Student: The site on this target has a distinctive histidine, set in a helix right beside an isoleucine. The target is an archaeal rhodanese-like domain-containing protein, and the binder is a nanobody, numbered sequentially along its chain.

Target sequence: MTSFPIITAEELRGRLYSRQNILILDTNEKEYYDNGHIPGAKHLPYQGMVMELRKMNIPKNMEVITYCKNSMCTACHIAAEKLKILGYTNIKILVEGTDGWAKAGFRLEK

Starting nanobody: DVQLQASGGGSVQAGGSLRLSCVASQNISDFILMGWYRQVPGSQRERVALILPSGTHYAGSVEGRFTISRDNAKNSIYLQMNNLKPEDSAVYYCRAVDENSYWGQGTQVTVSS

Predicted starting complex, target first:
Amino acid sequence: MTSFPIITAEELRGRLYSRQNILILDTNEKEYYDNGHIPGAKHLPYQGMVMELRKMNIPKNMEVITYCKNSMCTACHIAAEKLKILGYTNIKILVEGTDGWAKAGFRLEK
Amino acid sequence: DVQLQASGGGSVQAGGSLRLSCVASQNISDFILMGWYRQVPGSQRERVALILPSGTHYAGSVEGRFTISRDNAKNSIYLQMNNLKPEDSAVYYCRAVDENSYWGQGTQVTVSS
């Protein structure tokens, strides 16, 4: 059994620049999301994720990236697990989160 | 209330091995995630290894040397630490997560050169 692949902040920024069709999920609490998130990220904590994903009608083979605040938090790992259970096949985790994105010098959106 | 008890730490020379154990007070199948973290005094706690139903995650500094595993019958997770280095010296904590997060008391690992 293999874990979910990790994506770096640099790799994710490259996907945004090339306008690739990806879904970026911010799994932080709403307050953290509102104070700054990766450009284009949707707020979707793992609590209630199943219901919300069904409404979005996202193709199961779409690249989905989960993240939270930093390497200490676990929300993005739990969200990725739930996505796999729902049948998503192309899931990656930005383990360094918003903290790592900002540390790399990349802009957060509000 | 969930209790986690870590053990198996000790002193070892560089290149040596240790196996840490963490015993939970309830069925570990009830947790979404379990894992090992470590902390050096004056630094923040860092992730070492995680275990989920989908598989395992490791910090880059320990990948290939450390192995996390679980034994549901014993309500335990383990960390097999091989080829230990002085920079692996820390207090190691186990963690379990459901809707809440639970921590063990830690076990000291000291690696001498």

What kind of evidence do we have?

Tutor: The structures and the changes in binding all come from a computer model's assessment of predicted interfaces, and none is measured. Each candidate is compared with the best design so far. At first that is the starting nanobody, which the model cannot place on the target with confidence.

Student: What does V97D in CDR3 do?

Tutor: Predicted binding is about the same, so the edit is not kept. The new Asp97 forms a hydrogen bond to the target's Thr74, which a valine side chain cannot do, but that brings no gain here.

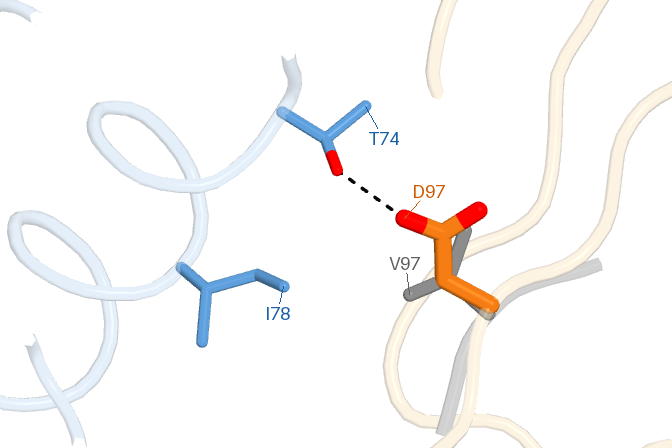
V97D near target Thr74 and Ile78, with the old side chain gray, the new one orange and the target's residues blue. Dashes in these pictures mark polar contacts in a single prediction; the text goes by what most predictions agree on, which may be fewer bonds.

Student: And S54D in CDR2?

Tutor: It scores below the starting design. The edit trades a small hydroxyl group for a negative charge, but neither version has a dependable pose, so contacts cannot explain the drop.

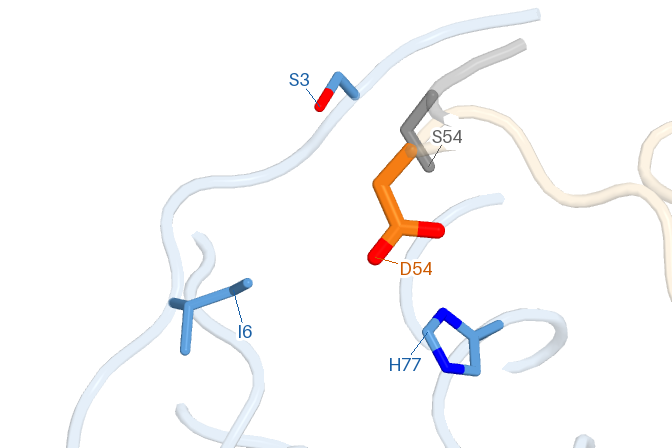
S54D with target Ser3, Ile6 and His77, the old binder laid onto the new pose.

Student: What about R95Q in CDR3?

Tutor: Predicted binding is weaker. Glutamine is shorter than arginine and lacks its positive charge. The nanobody's placement is uncertain with either, so we cannot point to a lost contact. Arg95 stays.

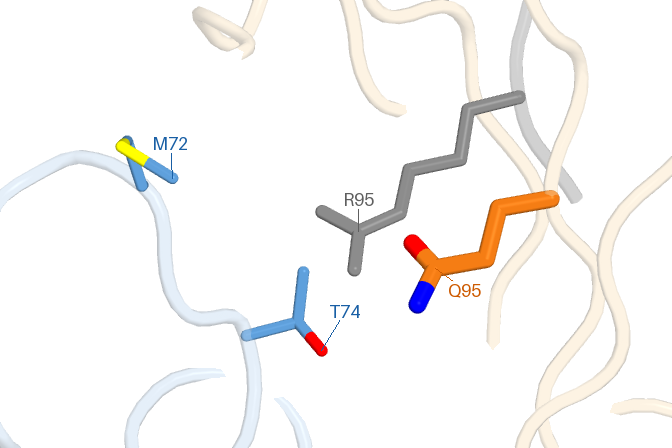
R95Q with target Met72 and Thr74.

Student: How does I32M in CDR1 fare?

Tutor: It scores above the start and becomes the best design so far. Where there was no reliable pose, Met32 now lies against the target's Tyr46 and Ile78. Methionine is unbranched and flexible, so it may fit this hydrophobic patch more easily than isoleucine.

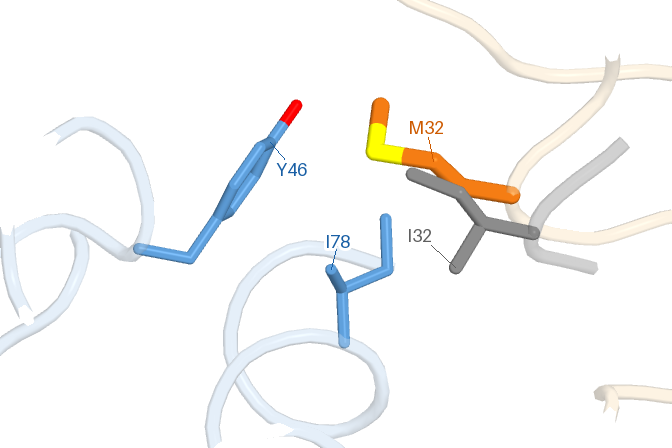
I32M with target Tyr46 and Ile78.

Student: With Met32 in place, what happens with L52Y in CDR2?

Tutor: Predicted binding is stronger, and Tyr52 is carried forward. Leucine rested on the target's His77, and tyrosine keeps that contact while also reaching Phe4. Its broad ring plausibly suits these aromatic neighbors. The gain comes even though binder Ser54 loses a backbone hydrogen bond with target Thr2, and binder His57 leaves target Ile6.

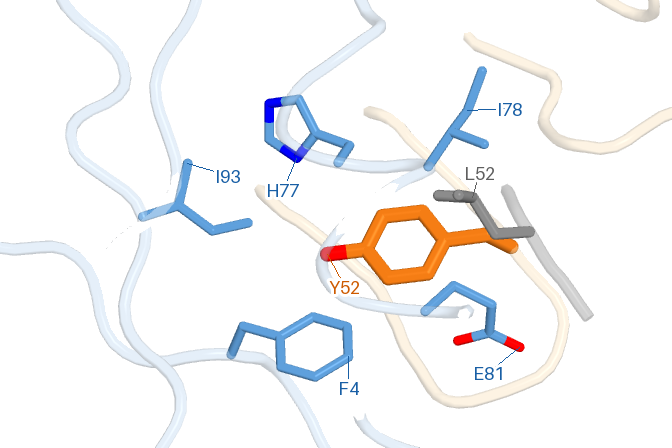
L52Y with target Phe4, His77, Ile78, Glu81 and Ile93.

Student: What about L50I, also in CDR2?

Tutor: That candidate scores below the best design so far, so Leu50 stays. Both side chains lie against the target's His77, and binder Ser54 even gains contact with target Phe4 and a hydrogen bond to Lys84. These contacts do not account for the decline.

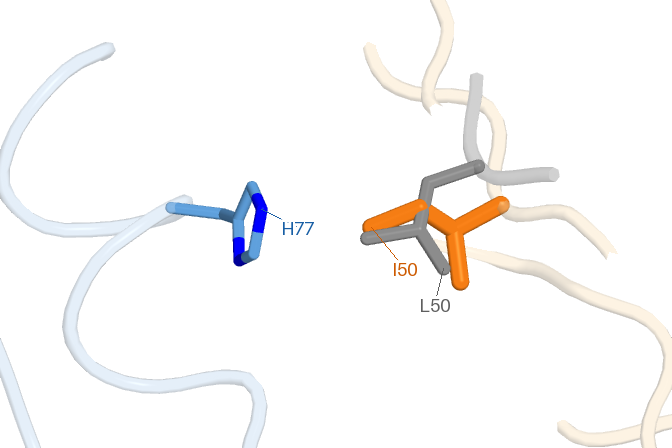
L50I with target His77.

Student: And G55Q in the same loop?

Tutor: Predicted binding is far weaker. Gly55 only grazes the target's Thr2, yet with glutamine the model can no longer place the nanobody reliably. Glycine allows backbone angles that other residues resist and takes up little room, so the loop may depend on its flexibility or its size.

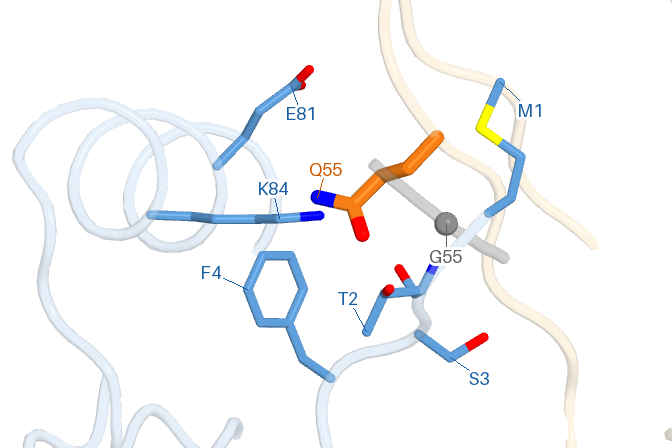
G55Q with target residues including Thr2, Ser3, Phe4 and Glu81.

Student: What comes of T56V in CDR2 together with V97D in CDR3?

Tutor: The pair scores above the best design so far, and both edits are kept. Thr56 made backbone and side-chain hydrogen bonds to the target's Ser3, and valine retains only the backbone one. Val97 merely brushed target Thr74 and Ile78, whereas Asp97 hydrogen-bonds to Thr74. This candidate alone cannot divide the credit.

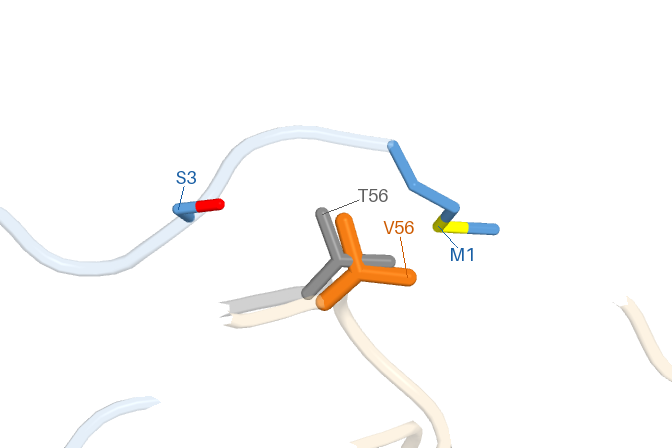
T56V, one edit of the pair, with target Met1 and Ser3.

Student: What if V56T restores the threonine while Asp97 stays?

Tutor: Predicted binding is essentially unchanged, and Val56 remains. Either residue makes the backbone hydrogen bond to the target's Ser3, which needs no particular side chain. That points to V97D as the source of the pair's gain. It made no difference in the starting nanobody, so its value seems to depend on Met32, Tyr52 or both being present.

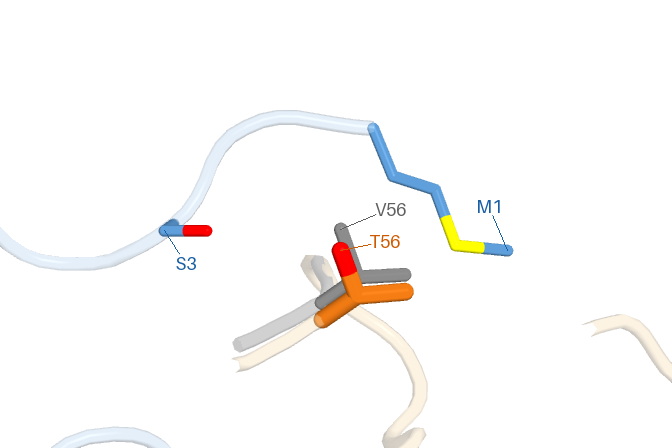
V56T with target Met1 and Ser3.

Student: How does H57T in CDR2 do?

Tutor: It scores below the best design so far and is dropped. Threonine touches the target's His77, as the histidine did. Binder Tyr52 gains contact with target Glu81, and binder Ser54 gains a backbone hydrogen bond to Lys84. However, Arg47 in the nanobody's framework loses both its packing on target Ser71 and its hydrogen bond to that residue's backbone. The smaller side chain may let the nanobody tilt, at a cost to that edge of the interface.

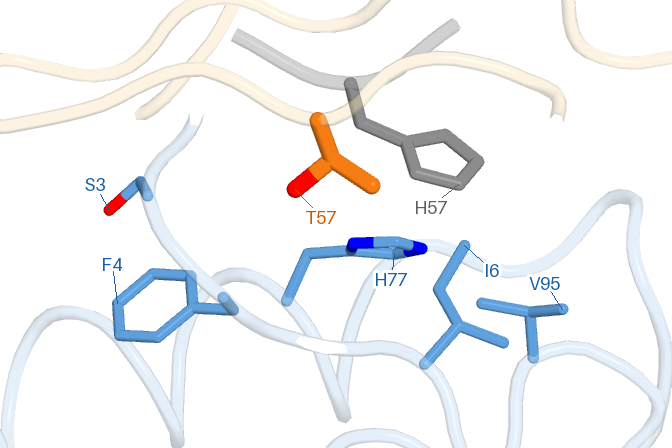
H57T with target Ser3, Phe4, Ile6, His77 and Val95.

Student: What about Y52K?

Tutor: Predicted binding is far weaker. Lysine makes a salt bridge with the target's Glu81, lies against it and hydrogen-bonds to Ser3, but gives up tyrosine's contacts with Phe4 and His77. Binder Ser54 also moves from target Lys84 to Phe4. Taken with the leucine result, this suggests that covering the aromatic patch is worth more than an exposed charge pair, which must compete with water.

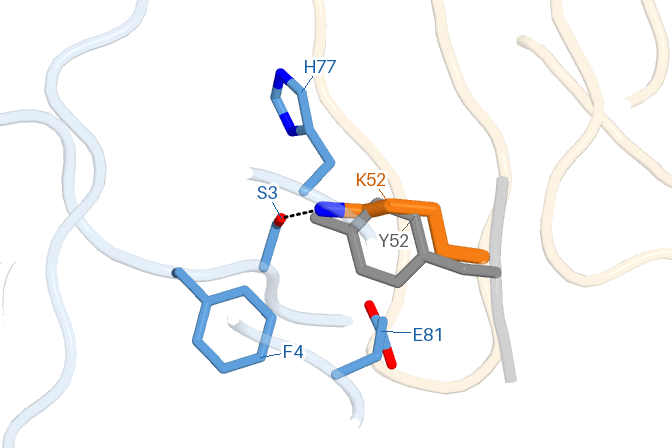
Y52K with target Ser3, Phe4, His77 and Glu81.

Student: And R95K in CDR3?

Tutor: This one scores far below the best design so far. Arg95 hydrogen-bonds to the target's Thr74 and to the backbone of Met72, while lysine leaves no trustworthy pose. Charge alone is evidently not enough. Arginine's long reach and flat guanidinium group can serve several acceptors at once, which may be why neither lysine nor glutamine replaces it.

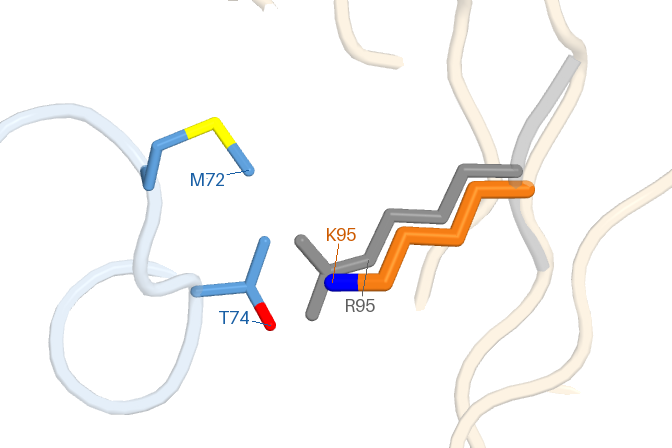
R95K with target Met72 and Thr74.

Student: What does S54A do in CDR2?

Tutor: Predicted binding is weaker, so serine stays. Ser54 hydrogen-bonds to the target's Glu81 through both backbone and side chain, and rests against Lys84. Alanine only packs, against Phe4 and Glu81, and binder Tyr52 also picks up Glu81. The lost hydroxyl probably matters because it can donate to the glutamate. Aspartate, tried earlier here, would bring a repelling charge instead.

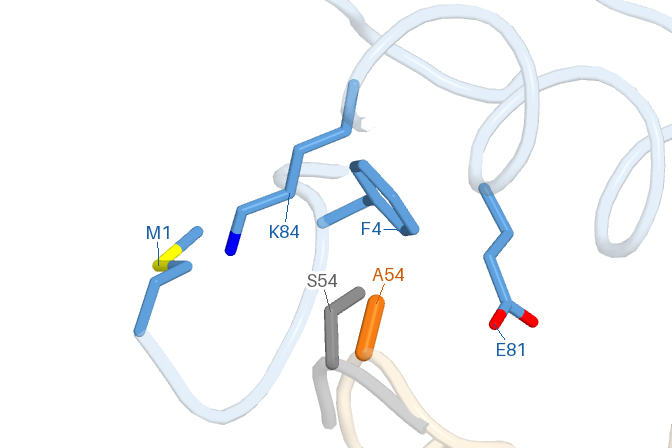
S54A with target Met1, Phe4, Glu81 and Lys84.

Student: How about D97N in CDR3?

Tutor: It scores below the best design so far. Aspartate's hydrogen bond to the target's Thr74 disappears, and asparagine only skims Thr74 and Ile78, much as valine did. The two side chains are similar in size, so the charged carboxylate, a stronger hydrogen-bond acceptor, is the likely advantage. Asp97 stays.

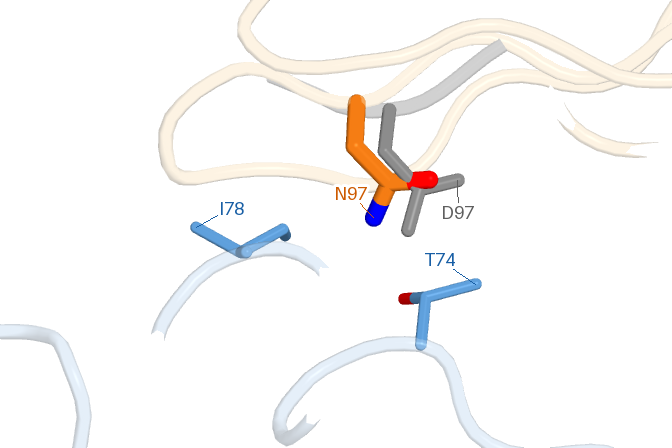
D97N with target Thr74 and Ile78.

Student: What happens with L50V in CDR2?

Tutor: Predicted binding is stronger, making this the best design so far. Leucine lay against the target's His77, whereas valine makes no lasting contact with the target, and the pose shifts. Binder Met32 leaves target Tyr46 and gains Glu81, Lys82 and Ile85. Binder Tyr37 loses its packing and hydrogen bond with target Met72. The shorter side chain may give the nanobody room to settle differently along the helix. That would fit the isoleucine result, since isoleucine branches like valine but is as bulky as leucine.

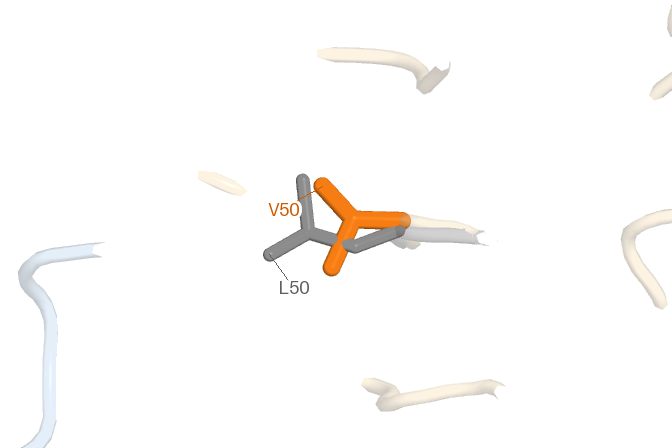
L50V with the old binder laid onto the new pose and no target residue close enough to be drawn.

Student: And S54N together with G55V?

Tutor: Together they score far below the best design so far. Ser54 had hydrogen bonds to the target's Glu81 and Lys84, while Gly55 had no persistent contact. With both replaced, the pose becomes unreliable. Each position has already proved sensitive, so we cannot assign the loss to either edit.

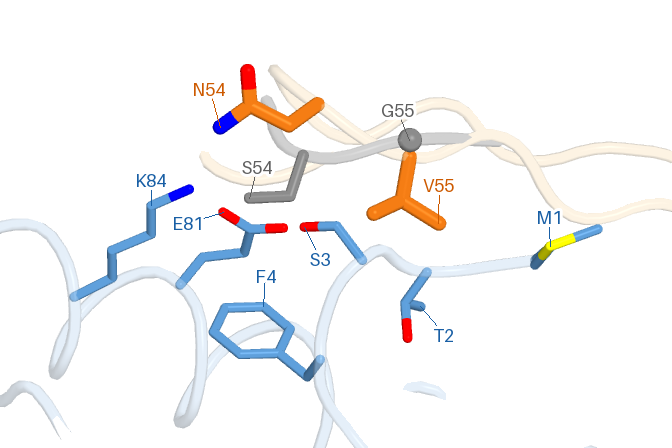
S54N and G55V laid onto the earlier design's pose, with target residues including Phe4, Glu81 and Lys84.

Student: What about V56T now that Val50 is present?

Tutor: Predicted binding hardly moves, and valine is retained. In this pose, either residue only brushes the target's Met1. The position seems to sit at the rim, where swapping a methyl group for a hydroxyl matters little.

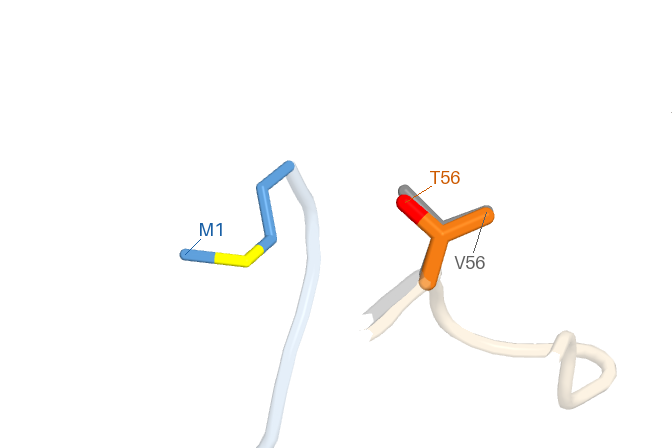
V56T with target Met1.

Student: Which design is best overall?

Tutor: The one carrying I32M, L50V, L52Y, T56V and V97D. It scores far above the start, and its interface is predicted with confidence.

Its sequence is: DVQLQASGGGSVQAGGSLRLSCVASQNISDFMLMGWYRQVPGSQRERVAVIYPSGVHYAGSVEGRFTISRDNAKNSIYLQMNNLKPEDSAVYYCRADDENSYWGQGTQVTVSS

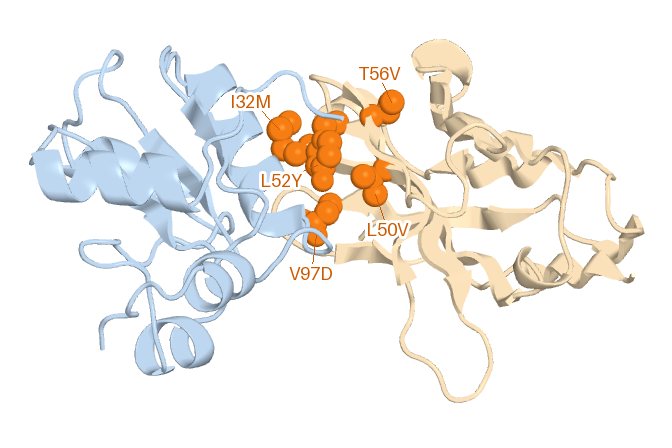
The whole final complex, with the target pale blue, the binder pale orange and the side chains that differ from the start shown as orange spheres.

Student: So what does this target want from a binder?

Tutor: The predictions favor covering the target's helix from Thr74 to Ile85 with nonpolar and aromatic side chains, flanked by well-placed polar ones. Binder position 32 suits a flexible methionine, which ends up against Ile78, Glu81, Lys82 and Ile85. Position 52 suits tyrosine, lying on His77 and Glu81. Binder Leu33 adds packing on Thr74 and Ile78, and Pro53 on Glu81.

Among the polar positions, 54 favors serine, for hydrogen bonds to Glu81 and Lys84, and 95 favors arginine, which bonds to Thr74. Position 97 favors aspartate, which in the final pose bonds to Tyr46 rather than Thr74 and also lies against Ile78. Binder Asp98 and Glu99 form salt bridges with the target's Lys82, and binder Arg47 meets the loop at Ser71 and Met72, though no edit tests those residues directly.

The predictions also favor a compact valine at binder position 50, glycine at 55 and histidine at 57, while 56 accepts valine or threonine. They argue against enlarging Gly55, trading the ring at 52 for a charge, removing the hydroxyl at 54, or assuming that similar residues can stand in for Arg95 and Asp97.